Biochemist: An arginine sits on a helix of our target, with two more close by. The protein is Drosophila melanogaster large ribosomal subunit protein uL10m (mRpL10), and the binder is an antibody Fv, numbered sequentially along each chain.

The target is: RGKINIQRPKAPHYERARVVAVTQPKYPELPKAKSCFKTRAERTQQQQENPYNEIIAREVRNWLDHSRLVAFFHLSSITADDIFRVRVQLHKQNLHLKSYGSKIIEQAVKNTRYEAIVPLFHSNHCIVFSPDPEKTAALLRIVRRVPQMVLLGGIVEETMLSRNQLVAYAQMPGLHAVQAQLVQTLSQAPGHLIQQLQAHQNSFVQVLDVHAKNQMNEETPKST

The starting antibody is: VH: QVELVQSGAEVKKPGESLKISCKGSGYSFTNYWIGWVRQAPGKGLEWMGIIYPGDSDTEYSPSFQGQVTISADKSISTAYLQWSSLKASDTAMYYCARDELWGYYFDYWGQGTLVTVSS VL: DIALTQPASVSGSPGQSITISCTGTSSDVGGYDYVSWYQQHPGKAPKLMIYEVSNRPSGVSNRFSGSKSGNTASLTISGLQAEDEADYYCSSYTSDSTLYVFGGGTKLTVL

Backbone model:
């Protein structure tokens, strides 16, 4: 968790600075307004929803909304030097490695179509975002050198993909035609996908692989 | 369907250069890793290195770093293993093999290229 | 150049089950689920039999199974047949910066 959380204090300084300036006045000592402000903030937990968490959750929502590629990884024990090198390599390909607390991700995706991804974040994890879905192959190539980052699955063009489907997506010729076919397959069972992920990754991968392979074989029988 | 076809056997003398090839067909060549594996006569398998032909990203085993050059020509779907100066100890069977983009296993293998280096 | 440890040879009679071990460290077999097994008949290229510890590729008999406990992976061949006589190699990802490491190989003899 500490290795994944090295990015928590790296939330945009300008947004944090503005929130801190609003919620933590550089306190004129003991004005009644300061005392009253504290008392009110302590009285309502609903109003005291951690505004820092809401700013970070908004950041996560923004990444999800503007990223055509999102990949989810389980993160084993890794040195700070190694994760930094991975982040630099990924950044060169317009791939953005981020790590957020599970509570923040849950808050970010609440009442969205992505609410079902929350179980992926029960353990140490990281997420890679990119506006460029054609960078999926580059992502997987870079991360395979980092076995501490275990691919769980991803989102491509707003469609959730299993691990095997994401790898197959990255390796297929004629990406646009395959993208349309894959979106059709996954649209049939979004709730099914989520329950499979909650139970076991292997079960989820197996179900989606059968559907994807059937569609790919019908469309491109000689290339597989 | 997926097929890796390697160049023919070579008989060379120490000090000569050599470039052997591995042509992939039946799949998207630029989107899979190609690895090279050596097998000395009567010995086991040794991983030499891999290449991702899509962008020529290449990794070598420490034992072979600087000893060989791995390259690819994606326009003809061909990977290469090259020596600038062969040694008698380079006598071996050399296999190319395909690895999935995300994986650490070789699912398809070439037939092998026997390289014999002797005076 | 640290190889995974395999027995040099194993033998069995037709119909028996045999197991080939592959022992590494926490940096490879023990730490990750990227173990694969290859079968090699004399004069032939290796063939993938098991990947990711226990998965069989399409076309590989269900007589072949894989497992792992601690730092040791195992390939089990049930219902041994004469055609199973070959060399068997394990392989694993390794975090020690070599990416792939093979075992020394095991010669299986069918009596």
């Amino acid at each position: 968790r500490g290795k994944i959380n090295i990015q928590r204090p790296k939330a945009p300084h300008y947004e944090r600075a503005r929130v801190v300036a609003v919620t933590q006045p550089k306190y004129p000592e003991l004005p009644k307004a300061k005392s009253c402000f504290k008392t009110r903030a302590e009285r309502t937990q609903q109003q005291q929803e951690n505004p820092y968490n809401e700013i970070i959750a908004r950041e996560v929502r923004n990444w999800l909304d503007h990223s055509r590629l999102v990949a989810f990884f389980h993160l084993s024990s890794i040195t700070a030097d190694d994760i930094f090198r991975v982040r630099v390599q990924l950044h060169k390909q317009n791939l953005h490695l981020k790590s957020y607390g599970s509570k923040i991700i849950e808050q970010a995706v609440k009442n969205t179509r992505y609410e079902a991804i929350v179980p992926l974040f029960h353990s140490n994890h990281c997420i890679v975002f990119s506006p460029d879905p054609e960078k999926t192959a580059a992502l997987l190539r870079i991360v395979r050198r980092v076995p501490q980052m275990v691919l769980l699955g991803g989102i491509v063009e707003e469609t959730m993909l299993s691990r095997n489907q994401l790898v197959a997506y990255a390796q297929m010729p004629g990406l646009h035609a395959v993208q349309a076919q894959l979106v059709q397959t996954l649209s049939q069972a979004p709730g099914h996908l989520i329950q499979q992920l909650q139970a076991h990754q292997n079960s989820f991968v197996q179900v989606l692989d059968v559907h994807a392979k059937n569609q790919m074989n019908e469309e491109t029988p000689k290339s597989t | 369907q997926v097929e890796l076809v390697q160049s023919g056997a070579e008989v060379k003398k120490p000090g000569e250069s050599l470039k052997i090839s591995c042509k992939g067909s039946g799949y998207s060549f630029t989107n899979y890793w190609i690895g090279w594996v050596r097998q000395a006569p009567g010995k086991g398998l040794e991983w030499m290195g891999i290449i991702y032909p899509g962008d020529s990203d290449t990794e070598y085993s420490p034992s072979f770093q600087g000893q060989v050059t791995i390259s690819a020509d994606k326009s003809i779907s061909t990977a290469y293993l090259q020596w600038s100066s062969l040694k008698a100890s380079d006598t071996a069977m050399y296999y190319c093999a395909r690895d999935e983009l995300w994986g650490y296993y070789f699912d398809y293998w070439g037939q092998g290229t026997l390289v014999t280096v002797s005076s | 150049d640290i190889a995974l440890t395999q027995p040099a040879s194993v033998s069995g009679s037709p119909g028996q089950s045999i197991t080939i071990s592959c022992t590494g460290t926490s940096s490879d077999v023990g730490g990750y689920d990227y173990v694969s097994w290859y079968q090699q008949h004399p004069g032939k290229a290796p063939k993938l039999m098991i990947y990711e510890v226990s998965n069989r590729p399409s076309g590989v008999s269900n007589r072949f199974s894989g497992s792992k406990s601690g730092n040791t992976a195992s390939l089990t061949i049930s219902g041994l047949q004469a055609e199973d006589e070959a060399d068997y190699y394990c392989s694993s990802y390794t975090s020690d910066s070599t990416l792939y490491v093979f075992g020394g190989g095991t010669k299986l003899t069918v009596l």

Structural biologist: The structures and outcomes here are all computed, so experiments might disagree. Each candidate is compared with the template, the best design so far.

Biochemist: What is the expected outcome of heavy-chain S28T/I50E with light-chain N55E?

Structural biologist: The starting antibody has no reliable placement on the target, so the old residues' contacts are unknown. Binding is probably unchanged and just as poor. This candidate cannot be placed either, and the template stays.

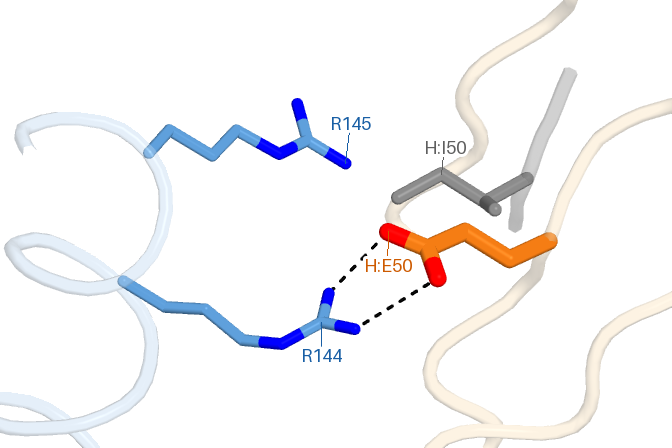
Heavy-chain I50E is shown with target R144 and R145, with the old side chain gray, the new one orange and target residues blue. These views use one predicted model apiece and draw its polar contacts as dashes; some don't hold up in repeat predictions, and the text doesn't count them.

Biochemist: How does heavy-chain W33Q/E100L fare?

Structural biologist: Again there are no old contacts to go on. It is predicted to fare equally poorly, still without a dependable binding position, so neither change is kept.

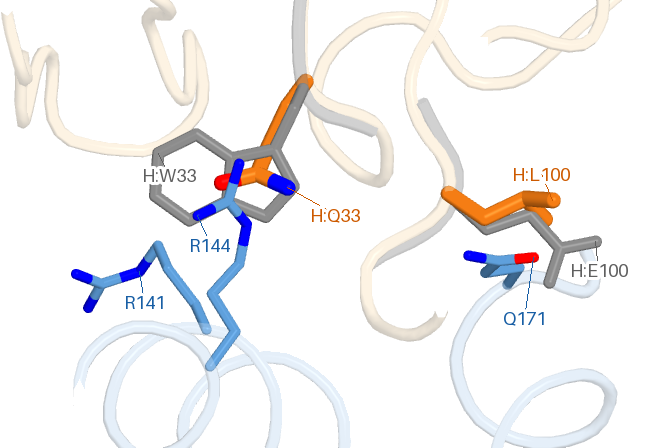
Heavy-chain W33Q/E100L is shown with target R141, R144 and Q171, the old binder overlaid on the new pose.

Biochemist: Should we expect improvement from heavy-chain I50E with light-chain N55E/D96R?

Structural biologist: The old contacts are unknown, but yes, expect a large improvement. This becomes the template. Heavy-chain E50, in CDR-H2, forms a salt bridge with target R144, while neither new light-chain residue makes steady contact. An acid plausibly suits this arginine cluster, yet the first candidate had it too, so no single change earns the credit.

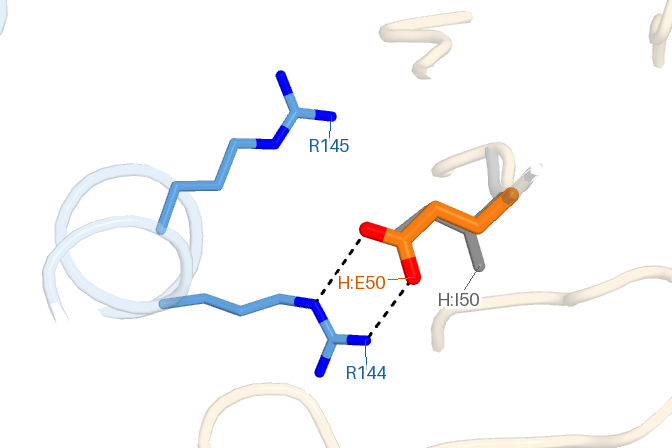
Heavy-chain I50E is shown with target R144 and R145.

Biochemist: Does heavy-chain S28T with light-chain G31T damage binding?

Structural biologist: The serine rests against target P173, and the glycine has no regular partner. Predicted binding improves, and both changes are kept. Heavy-chain T28 grazes target Q171 and P173, and light-chain T31 brushes target S76. Elsewhere, heavy-chain E59 now meets target R145, and light-chain Y32 meets target Q148. The branched threonines may help indirectly by shaping their loops.

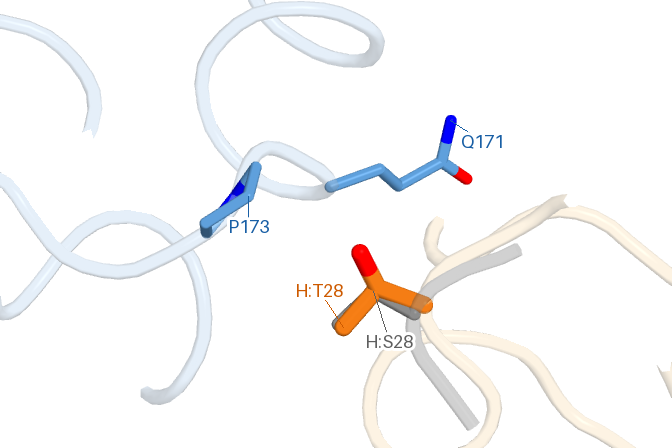
Heavy-chain S28T is shown with target Q171 and P173.

Biochemist: Imagine heavy-chain W102F with light-chain T94F. How would affinity compare?

Structural biologist: The tryptophan, in CDR-H3, lies against target L140, V150, L151 and R163, while the threonine just reaches target P147. Predicted affinity is far lower, so the template stays. The candidate has no trustworthy placement. Phenylalanine may underfill that largely hydrophobic patch, or the added light-chain bulk may interfere.

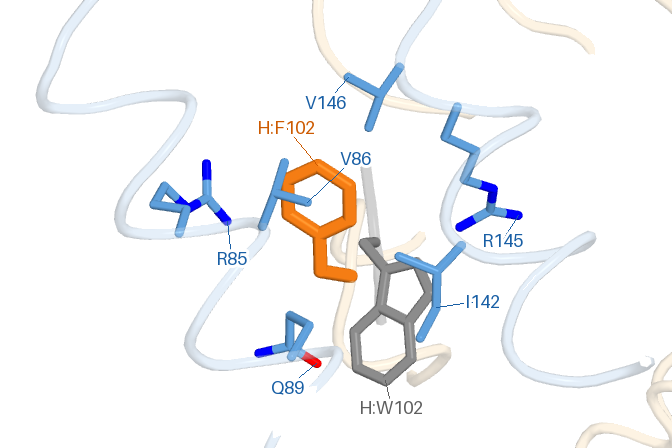
Heavy-chain W102F is shown with target R85, V86, Q89, I142, R145 and V146, the old binder overlaid on the new pose.

Biochemist: Does heavy-chain L101Q with light-chain T98D help, hurt or do neither?

Structural biologist: The leucine nestles among target A137, L140, R141 and Q171, and its backbone hydrogen-bonds to that glutamine. The threonine skims target R145. The pair is predicted to hurt greatly and is dropped. No reliable pose remains, perhaps because a polar amide suits the leucine's greasy niche poorly, though either change could be responsible.

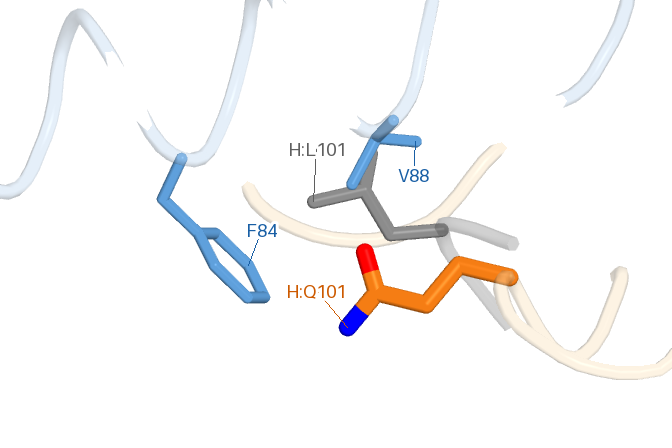
Heavy-chain L101Q is shown with target F84 and V88, the old binder overlaid on the new pose.

Biochemist: What should we expect from heavy-chain D99G with light-chain E55N?

Structural biologist: The aspartate, in CDR-H3, forms a salt bridge with target R144, and the glutamate has no steady partner. Expect slightly improved binding, making this the template. Neither new residue holds a contact, so contacts don't explain the gain. Possibly heavy-chain E50 makes a second acid at that arginine unnecessary.

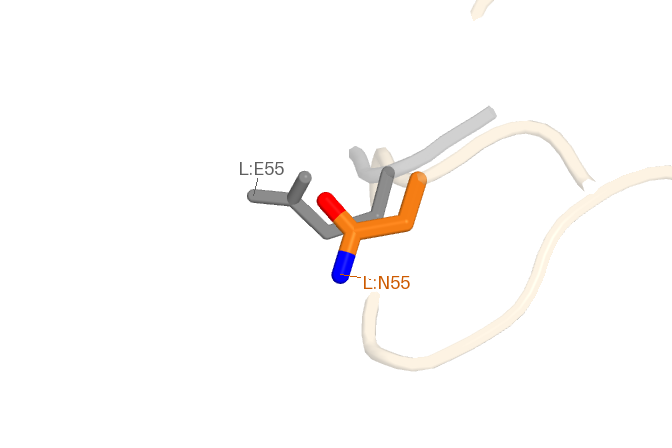
Light-chain E55N is shown with no target residue near enough to draw.

Biochemist: How does light-chain E52D/N55E/R96D compare with the template?

Structural biologist: Only light-chain E52, in CDR-L2, engages the target, through a salt bridge to its R163. The candidate is predicted to fare about equally and is not kept. Aspartate preserves the bridge, suggesting that charge matters more than reach here.

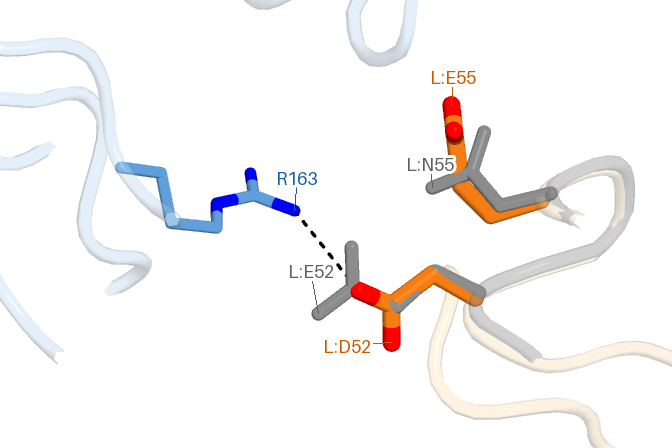
Light-chain E52D/N55E is shown with target R163, the old binder overlaid on the new pose.

Biochemist: If we introduce heavy-chain W102E, should the binder improve?

Structural biologist: The tryptophan now covers target L140, V143, R144, V150, L151 and R163. No, expect a steep decline, so the template stands. The antibody can no longer be placed with confidence. Despite the nearby arginines, this spot seems to need a broad nonpolar surface, which glutamate cannot supply.

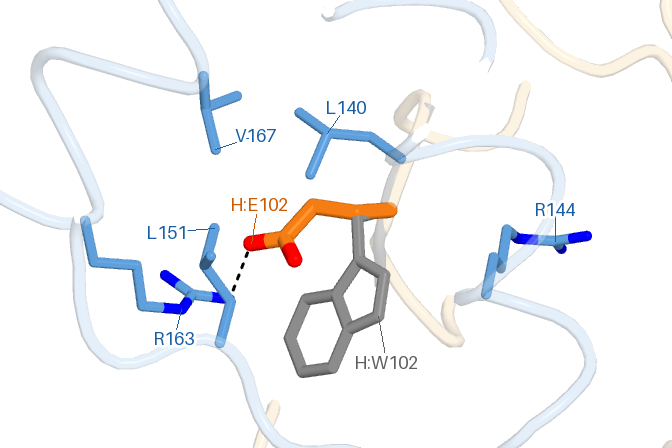
Heavy-chain W102E is shown with target L140, R144, L151, R163 and V167, the old binder overlaid on the new pose.

Biochemist: Does light-chain Y34W harm binding?

Structural biologist: This CDR-L1 tyrosine leans on target P147 and hydrogen-bonds to its backbone. Predicted binding suffers badly, so the tyrosine stays. Tryptophan sits against target V150 instead, and heavy-chain Y32 loses its hold on target Q171. Losing the hydroxyl and adding bulk probably shifts the wider interface.

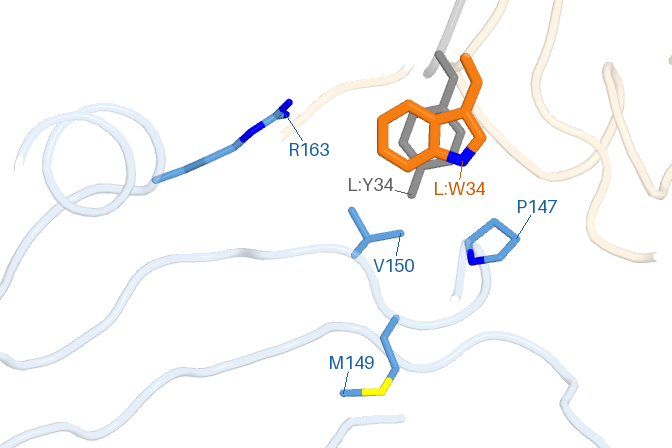
Light-chain Y34W is shown with target P147, M149, V150 and R163.

Biochemist: Picture the template with light-chain Y32W/N55E. Where would its affinity stand?

Structural biologist: The tyrosine touches target S76, P147, Q148 and V150, while the asparagine has no lasting contact. Modelled affinity is comparable, and the template stays. Tryptophan retains target P147 and Q148, and the glutamate finds no partner. Either aromatic ring apparently serves here.

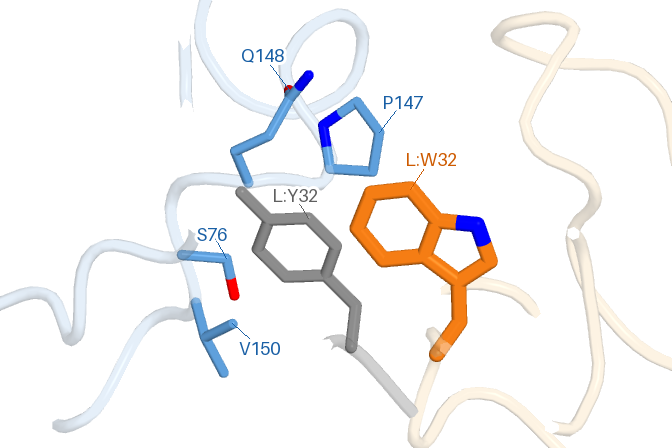
Light-chain Y32W is shown with target S76, P147, Q148 and V150.

Biochemist: How would you rate heavy-chain N31S with light-chain N55E?

Structural biologist: Heavy-chain N31, in CDR-H1, rests on target Q171 and hydrogen-bonds to its backbone, while light-chain N55 is unengaged. The prediction is neutral, so neither change is kept. Serine keeps the packing without the bond, and the glutamate grazes target K222, S223 and T224. A new hydrogen bond from light-chain Y51 to target K222 may compensate.

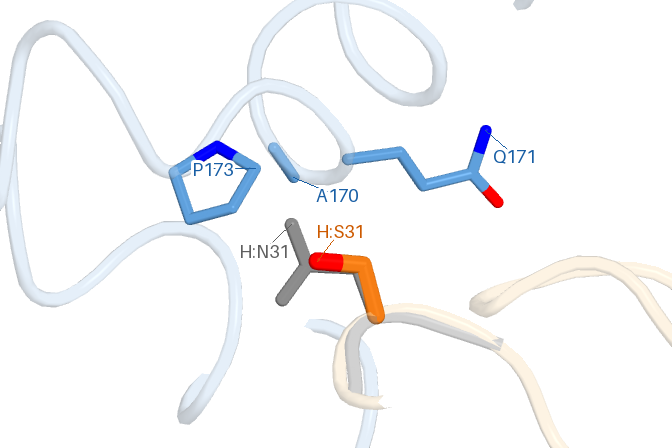
Heavy-chain N31S is shown with target A170, Q171 and P173, the old binder overlaid on the new pose.

Biochemist: What is the likely outcome of heavy-chain N31T with light-chain N55E?

Structural biologist: Of the two asparagines, again only the heavy-chain one contacts the target, at its Q171. Predicted binding improves slightly, and both changes carry forward. Threonine keeps the packing and the hydrogen bond, the glutamate has no steady contact, and heavy-chain D57 gains packing against target R141. That gain also appears in neutral candidates, so the cause is unclear.

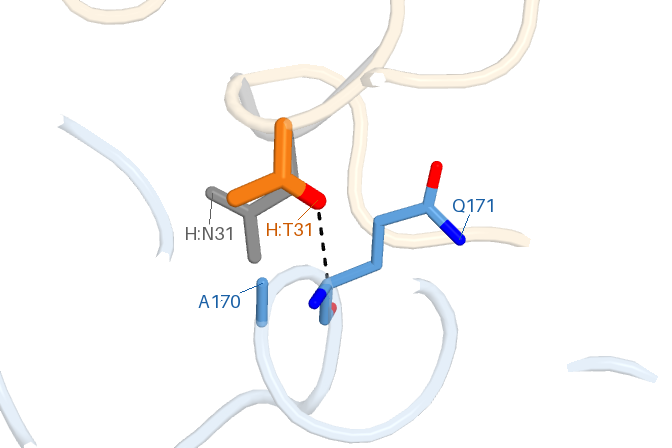
Heavy-chain N31T is shown with target A170 and Q171, the old binder overlaid on the new pose.

Biochemist: Would heavy-chain G26H/T28R/L101E improve the binder?

Structural biologist: The glycine has no steady contact, and the threonine brushes target Q171 and P173. The leucine fits among target A137, L140, R141, A170 and Q171, keeping its backbone hydrogen bond. No, expect a large decline, and the template stays. No dependable pose survives. Charge in the leucine's niche is a plausible cause, though the CDR-H1 changes may contribute.

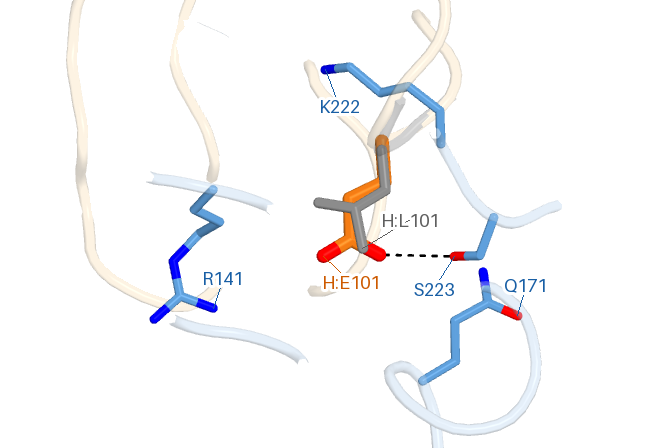
Heavy-chain L101E is shown with target R141, Q171, K222 and S223, the old binder overlaid on the new pose.

Biochemist: Which design is best overall?

Structural biologist: The one with heavy-chain S28T/N31T/I50E/D99G and light-chain G31T/N55E/D96R. It is predicted to bind far better than the start, with a confidently modelled interface.

Its sequence is: VH: QVELVQSGAEVKKPGESLKISCKGSGYTFTTYWIGWVRQAPGKGLEWMGEIYPGDSDTEYSPSFQGQVTISADKSISTAYLQWSSLKASDTAMYYCARGELWGYYFDYWGQGTLVTVSS VL: DIALTQPASVSGSPGQSITISCTGTSSDVGTYDYVSWYQQHPGKAPKLMIYEVSERPSGVSNRFSGSKSGNTASLTISGLQAEDEADYYCSSYTSRSTLYVFGGGTKLTVL

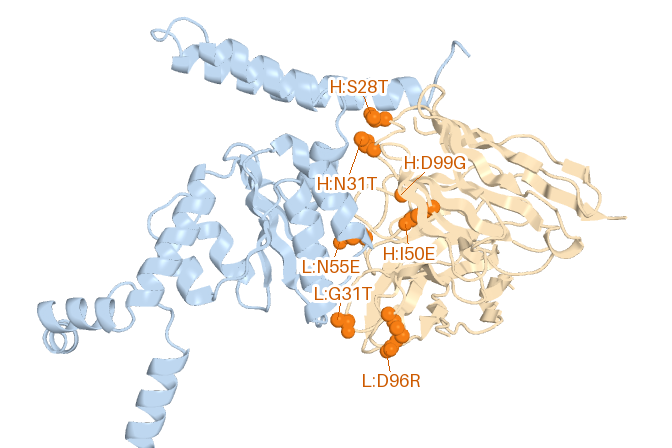
The final complex is shown with the target pale blue, the binder pale orange and side chains that differ from the start as orange spheres.

Biochemist: So what does this target want from a binder?

Structural biologist: The predictions favor a hydrophobic CDR-H3 center, heavy-chain L101 and W102, against the patch around target L140. Acids surround it: heavy-chain E50 pairs with target R144, heavy-chain D55 and D57 with target R141, heavy-chain D57 also with target R145, and light-chain E52, or an aspartate there, with target R163.

They also favor tyrosine at light-chain 34 to hydrogen-bond with the backbone of target P147, an aromatic ring at light-chain 32 beside it, and hydrogen bonds from heavy-chain T31 and Y32 to target Q171. They disfavor tryptophan at light-chain 34 and glutamate at heavy-chain 102. Phenylalanine at heavy-chain 102 and polar replacements for heavy-chain L101 also look risky, though these appear only alongside other changes.